Q: A lone tryptophan, flanked by arginines and a phenylalanine, marks one end of a largely hydrophobic site on an Immunity protein 52 domain-containing protein from Saccharomonospora cyanea. How does a minibinder meet this surface?

The target: MATRATPRSARRRVEVVEAADMFYVGAYWGPRVESANECARRLALCLSQLGVVHPALATWFRKGRSKSAASGNPVATSVDVLEAMLVGGRDRTDVDGRVISELGFSVSLWNKNPVPVSFSTTCGASPATSSVKNYFTLELPEPVGAAAELYDPGVARSFFAR

The starting minibinder: SEELENRLLTALLLMYIMLEAIGLEDEGESVIFIVLFKNEGEDINIIVIVIVKGENYDVDVKINDDKYSFTAPR

Here is the predicted structure of the unmutated complex.
Amino acid sequence: MATRATPRSARRRVEVVEAADMFYVGAYWGPRVESANECARRLALCLSQLGVVHPALATWFRKGRSKSAASGNPVATSVDVLEAMLVGGRDRTDVDGRVISELGFSVSLWNKNPVPVSFSTTCGASPATSSVKNYFTLELPEPVGAAAELYDPGVARSFFAR
Amino acid sequence: SEELENRLLTALLLMYIMLEAIGLEDEGESVIFIVLFKNEGEDINIIVIVIVKGENYDVDVKINDDKYSFTAPR
Repeated sequence: MATRATPRSARRRVEVVEAADMFYVGAYWGPRVESANECARRLALCLSQLGVVHPALATWFRKGRSKSAASGNPVATSVDVLEAMLVGGRDRTDVDGRVISELGFSVSLWNKNPVPVSFSTTCGASPATSSVKNYFTLELPEPVGAAAELYDPGVARSFFAR
Repeated sequence: SEELENRLLTALLLMYIMLEAIGLEDEGESVIFIVLFKNEGEDINIIVIVIVKGENYDVDVKINDDKYSFTAPR
């Protein structure tokens, strides 16, 4: 469902993203001084657990600057591969391209799947004077057709029974 | 509705996975979860905000214009 206003009045009471055709889960935490390796360990755990939930969440690809520039290779979820990816995801100044190390490591991924899912993170951010937050975000499609399997209550129940 | 319950259960699963990866490293750290979804069939907008700090969490739920709040230990 594309971003657009709804006719219901709920939008007047809450500042919400208008991307109304998706299911969004975001987790936000405060500043942390972390290395790329420490961030990679967290990301590896997160992505590996997501892959246990459903095959659509098991294989991830980097988002390019445009959809036509996307690489064809999946991202291995090992710590060393993820660490290298995170190092490449450091924020840089527009002027001279210098790394802004206090802004941490940012990466955007998607599953390249008929059931399209996006995952984004900023990790290891520790700015002294900024409201920049660390986060994991996941966007899932509406539970229609093949996407409905992501919302199977048996999946969640099986996961927690372990 | 059944669809709403399934979405909430899925949200719980995803929040748990994310929280385990994030961890609460220092005393006073918190994790804020924002869950957004829309039930087009019923024209309902649902926002769930969960704040996890230490052994406690606060949950705010908005369904359209109505708010629901509660606090529970983890």

A: The binder's first helix lies along a groove running from target Y151 to that tryptophan, W29, while its first strand pairs with the target strand from Y24 to Y28. All structures and mutation effects here are inferred from computer predictions, not measured.

Q: What happens with M18->G in the first round?

A: Binder M18 reaches from the helix to target V25, A27 and F136. The mutant scores far below the starting design, which remains the current lead. G18 only grazes F136, the binder shifts, and its backbone hydrogen bonds from A21 to target R42 and from G23 to R32 disappear. Glycine probably leaves a cavity and loosens the helix.

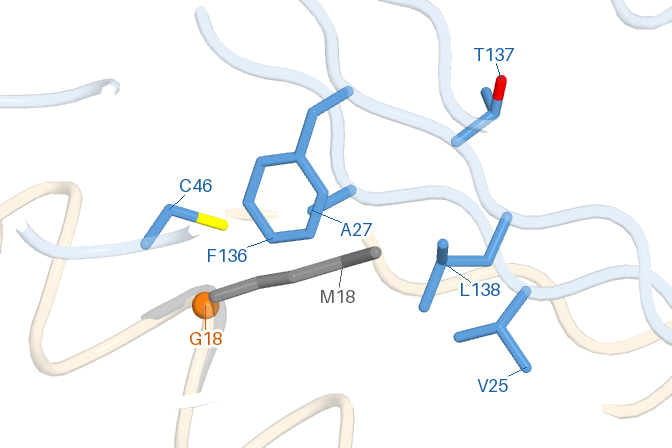
M18->G near target V25, A27 and F136, with the old side chain gray, the new one orange and target residues blue. Throughout, dashed lines are the polar contacts of just the one model drawn; only those that persist from model to model count as bonds in the text.

Q: And K38->L?

A: Binder K38, on the first strand, touches target M1. The mutation is predicted to be neutral and is not kept. In a shifted pose, L38 meets target A20, D21 and M22 and forms a backbone hydrogen bond with M22, without evident benefit.

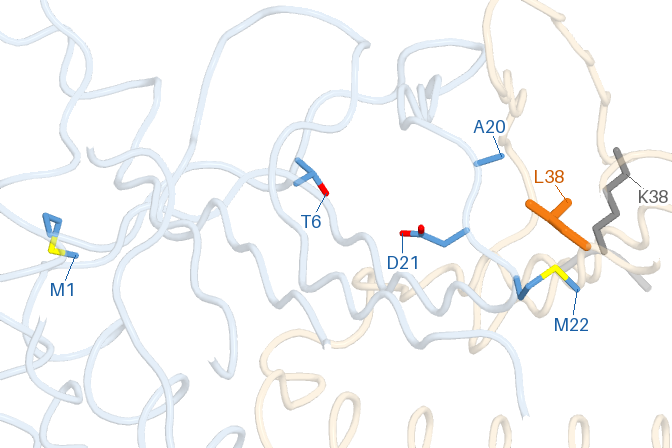
K38->L with target M1, A20, D21 and M22.

Q: What about R7->L together with N39->H?

A: Binder R7, on the helix, rests against target P143 and Y151; N39, on the first strand, has no stable contact. The pair is predicted to be advantageous and becomes the current lead. L7 keeps the same partners, H39 brushes target E142, and binder K38 gains a backbone hydrogen bond with M22. Leucine may suit the proline and aromatic ring better than a charged residue, but the two mutations' contributions cannot be separated.

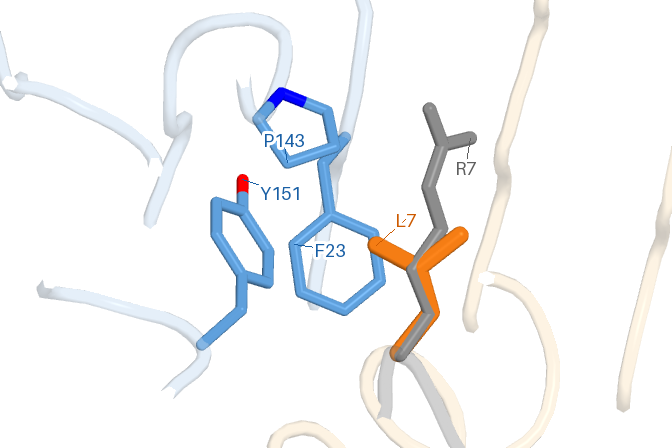
R7->L beside target F23, P143 and Y151.

Q: How does F37->V fare?

A: Binder F37, on the first strand, leans on target F23. Valine is predicted to be tolerated, leaving the current lead in place. V37 still reaches F23, so a large ring seems unnecessary.

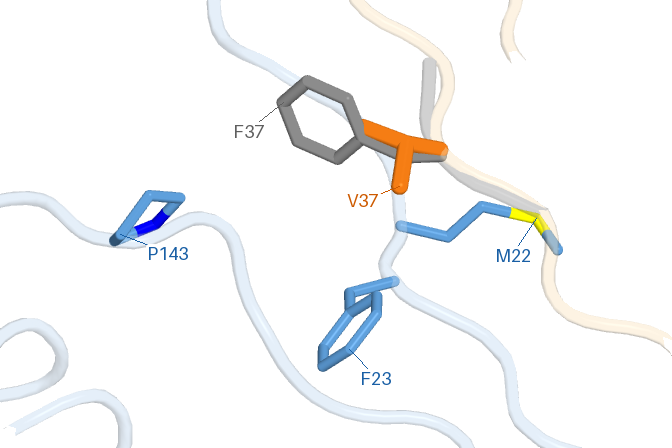
F37->V near target M22, F23 and P143.

Q: What does L9->Y do?

A: Binder L9, on the helix, contacts target P153 and A156. The mutant scores about level with the current lead and is set aside. Y9 retains only P153, while binder N6 picks up target Y151 and L7 picks up F23. These small exchanges may cancel out.

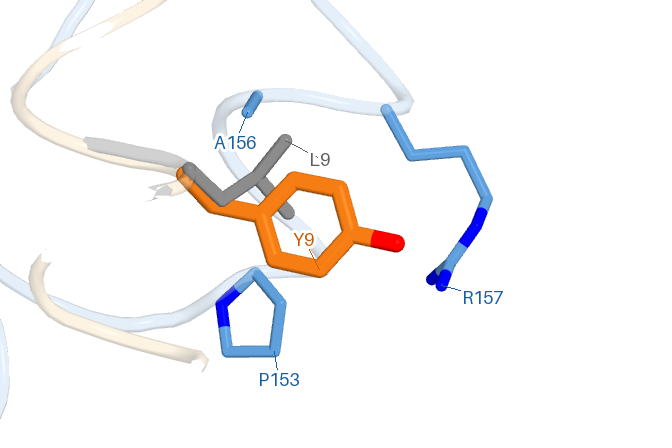
L9->Y with target P153, A156 and R157.

Q: And L14->F?

A: Binder L14 points from the helix toward target V25, L138 and L140. The predicted effect is neutral, and leucine stays. F14 additionally reaches F23, L50 and L57, though binder L7 loses P143. The pocket apparently has room for a ring, but leucine already serves it adequately.

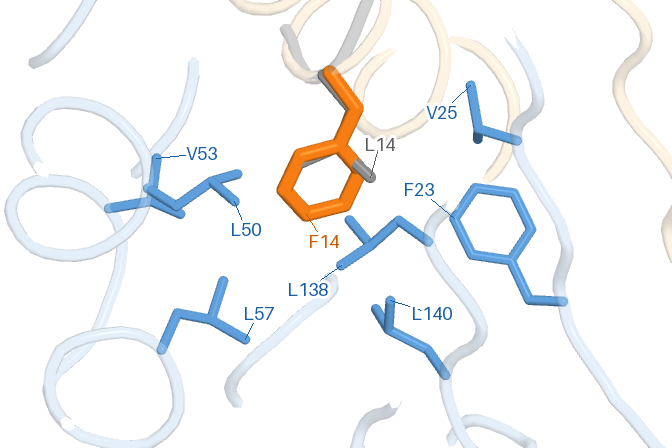
L14->F among target F23, V25, L50, L57, L138 and L140.

Q: What comes of L12->I?

A: Binder L12, on the helix, only skims target F160. The variant is neither a better nor a poorer predicted binder and is not adopted. I12 sits more fully against F160, but the two similar side chains seem interchangeable at this margin of the groove.

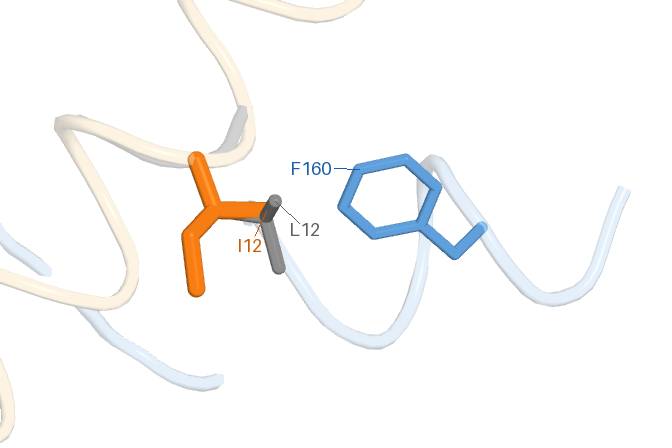
L12->I beside target F160.

Q: What about A21->T with K67->A?

A: Binder A21, late in the helix, touches target L45 and C46 and hydrogen-bonds to R42 through its backbone. K67, on the fourth strand, has no lasting contact. Together the mutations are predicted to be tolerated; neither is carried forward. T21 preserves alanine's interactions, although binder I17 loses C46 and I22 loses its bond to R42. A slightly larger residue seems to fit, with some adjustment nearby.

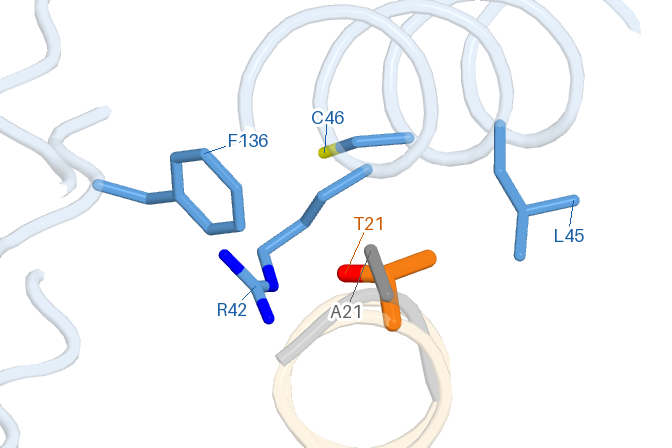
A21->T near target R42, L45, C46 and F136.

Q: How do N6->I and L13->W do together?

A: Both lie on the binder helix, N6 against target P153 and L13 among V53, A156, F159 and F160. The double mutant matches the current lead in silico without displacing it. I6 moves to Y151, and W13 adds L57, L150 and V155 to leucine's partners. The broader contact brings no net gain, though one mutation could mask the other.

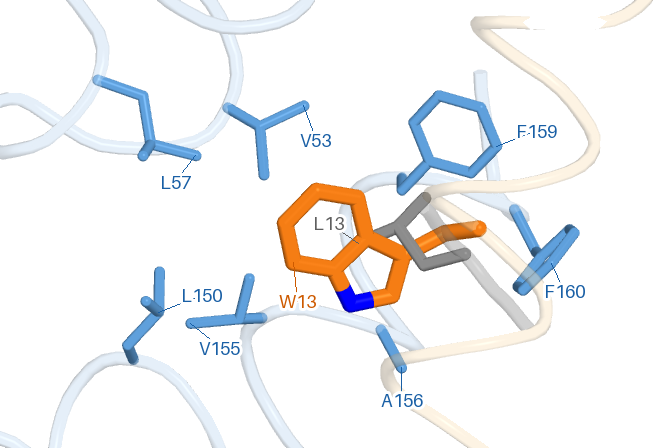
L13->W among target V53, L57, L150, V155, A156, F159 and F160.

Q: And L13->M?

A: This replaces the same binder leucine, next to target V53, A156, F159 and F160. It is predicted to be neutral, so L13 remains. M13 keeps those neighbors and adds V155, suggesting that this pocket accepts hydrophobic side chains of varied shape.

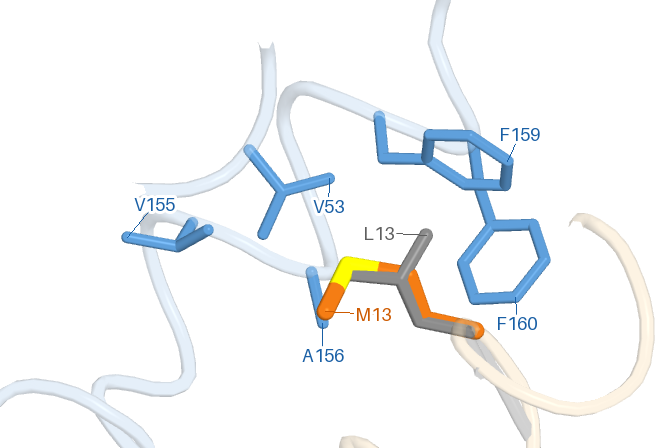
L13->M with target V53, V155, A156, F159 and F160.

Q: What happens with L9->F?

A: Binder L9 again gives up its place against target P153 and A156. The mutant scores about the same and is not retained. F9 makes only glancing contact with P153. As with tyrosine, reduced contact costs little, so this position is probably peripheral.

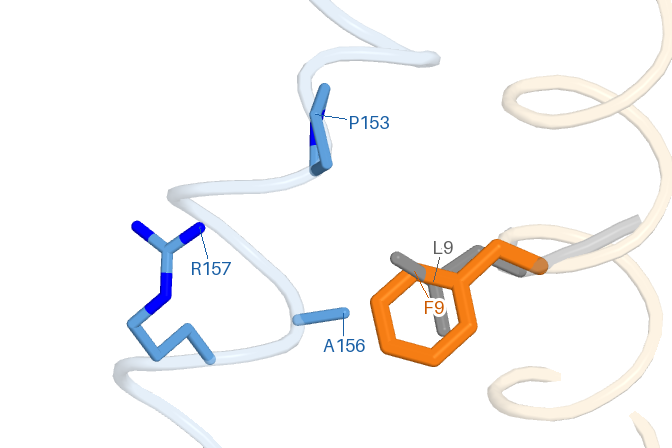
L9->F near target P153, A156 and R157.

Q: What about combining L7->T and L9->Y?

A: Binder L7 contacts target P143 and Y151, and L9 contacts P153 and A156. The combination underperforms the current lead in silico and is dropped. T7 touches F23 instead of its former partners, and Y9 holds only P153. Since L9->Y alone is neutral, L7->T is the likely cause, at least in this pairing: threonine is shorter, more polar and less suited to a helix.

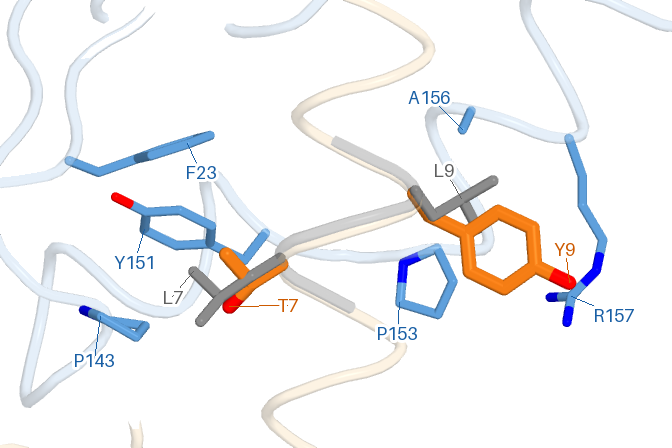
L7->T and L9->Y with target F23, P143, Y151, P153 and A156.

Q: How does V50->I fare?

A: Binder V50, on the second strand, has no persistent target contact. The mutant scores above the current lead and takes its place. I50 makes no steady contact either. Elsewhere, binder V31 gains target A27, I32 gains V14, and L7 trades P143 for F23. The contacts do not directly explain the result; better packing within the binder is one possibility.

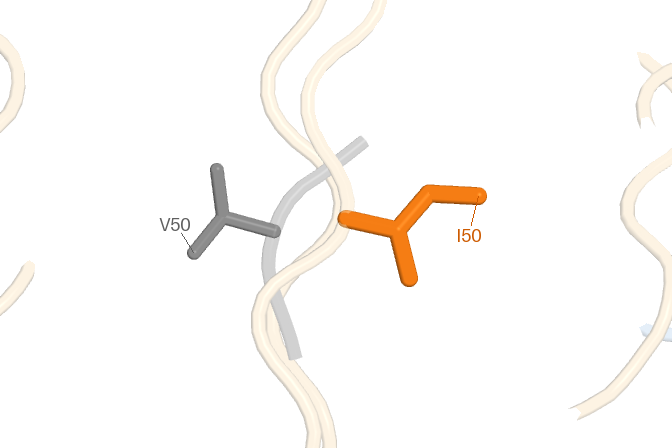
V50->I, with no target residue near enough to draw.

Q: And D60->E?

A: In the current lead, binder D60 on the third strand forms a salt bridge with target R11 and backbone hydrogen bonds with R12 and V14. Glutamate is predicted to be severely damaging and is rejected. E60 has no stable target contact, and binder I32 loses V14. With the charge unchanged, the extra length may disrupt the pairing with this early stretch of the target, though why so much is lost is unclear.

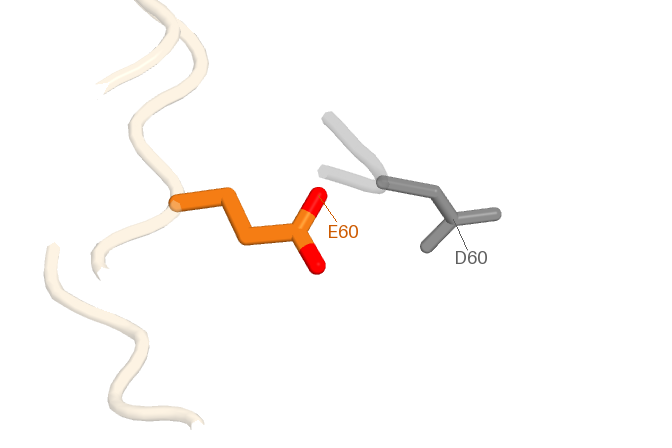
D60->E, with the old binder laid onto the new pose and no target residue near enough to draw.

Q: What does I32->E do?

A: Binder I32, on the first strand, touches target V14 and pairs through its backbone with Y28. The mutation is predicted to be beneficial, giving a new current lead. E32 keeps the backbone bond and forms a salt bridge with target K133, while V14 drops out. A polar side chain plausibly suits a position within reach of that lysine.

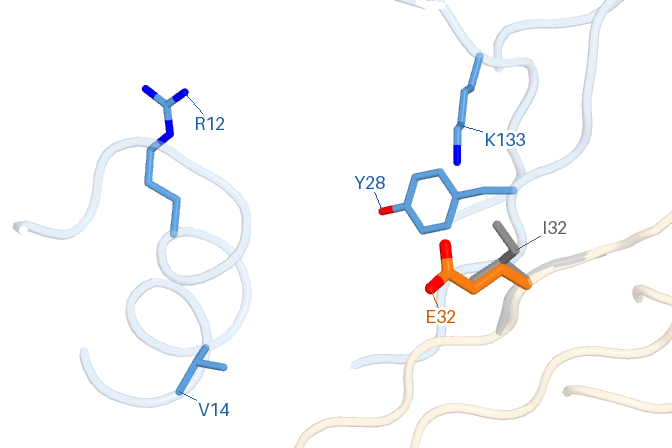
I32->E with target R12, V14, Y28 and K133.

Q: What about M18->F?

A: Binder M18 occupies the space by target V25, A27 and F136. Phenylalanine is predicted to be tolerated, but methionine stays. F18 extends to C46, F119, T137 and L138, while binder A21 loses L45. Set beside the glycine result, this suggests the pocket needs filling, with no reward for further bulk.

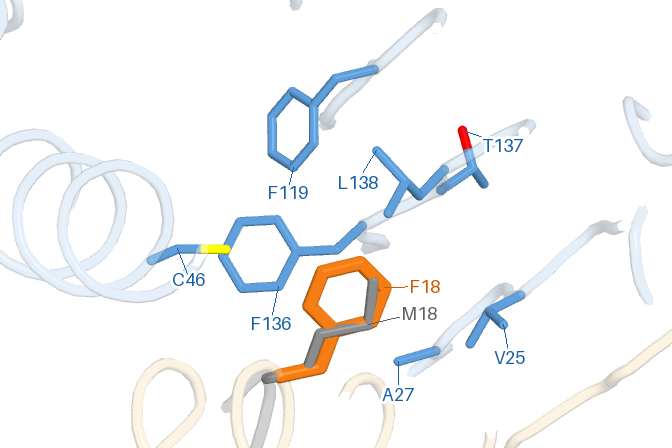
M18->F among target V25, A27, C46, F119, F136, T137 and L138.

Q: And S30->K?

A: Binder S30, on the first strand, lightly brushes target Y28, W29 and G30. The mutant scores on a par with the current lead and is not kept. K30 is just as loosely engaged, so its side chain probably faces solvent.

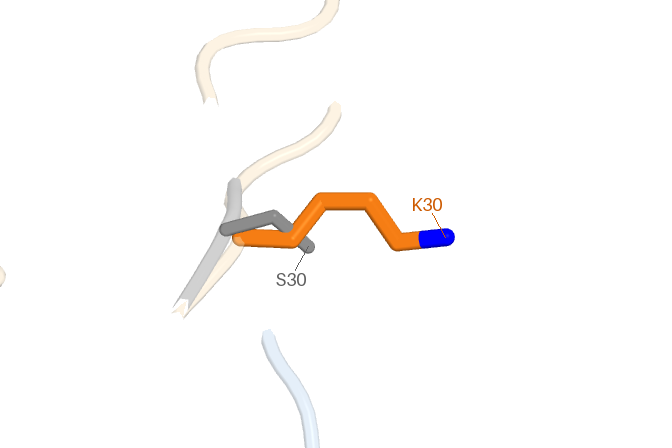
S30->K, with no target residue near enough to draw.

Q: What happens with E32->S?

A: Binder E32 has the backbone bond to target Y28 and the salt bridge to K133. Serine is predicted to be neutral, and glutamate is retained. S32 keeps the backbone bond but loses the salt bridge. That bridge therefore seems dispensable, and the earlier gain may owe more to replacing isoleucine with something polar.

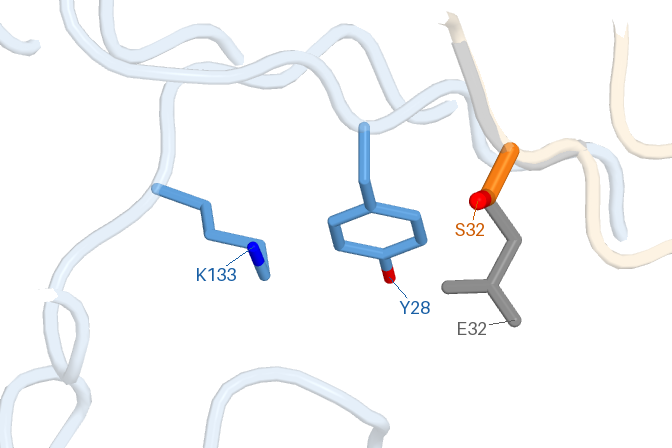
E32->S beside target Y28 and K133.

Q: Which design comes out best overall?

A: The one carrying R7->L, N39->H, V50->I and I32->E. It is a far better predicted binder than the start, with a confidently modelled interface.

Its sequence: SEELENLLLTALLLMYIMLEAIGLEDEGESVEFIVLFKHEGEDINIIVIIIVKGENYDVDVKINDDKYSFTAPR

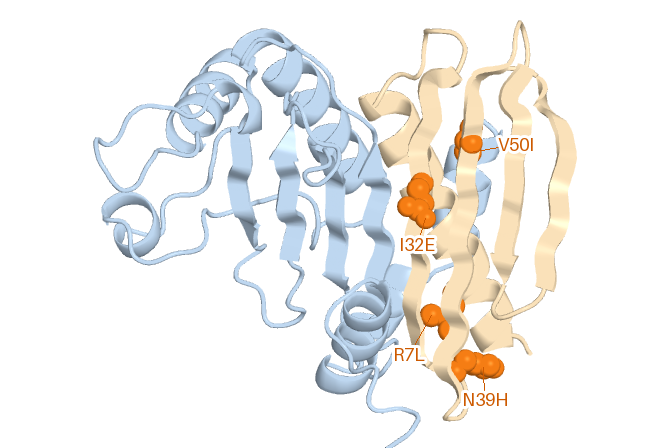
The final complex, with the target pale blue, the binder pale orange and side chains that differ from the start as orange spheres.

Q: What does this target want from a binder?

A: The predictions favor a hydrophobic helix face beside a paired strand. Binder L13 and Y16 cover target F159 and F160, L14 meets V25, L138 and L140, I17 meets C46 and L50, and M18 and I22 reach F136. Position 18 appears to need a substantial hydrophobic side chain, methionine or phenylalanine, while larger residues at 13 and 14 show no benefit. Leucine is the favored choice at 7, near target P143 and Y151. At the helix's far end, backbone groups of binder residues 21 to 23 engage target R42 and R32, and binder E29 forms a salt bridge with R32.

On the strand, binder positions 32, 34 and 36 make backbone bonds to target Y28, G26 and Y24, with polar glutamate or serine favored at 32. Isoleucine is preferred to valine at 50, away from the interface, while positions 9, 12, 30, 37 and 38 tolerate the replacements tried. The predictions argue against glycine at 18, probably threonine at 7, and glutamate at 60, even though D60's contacts are not a steady feature of the final model.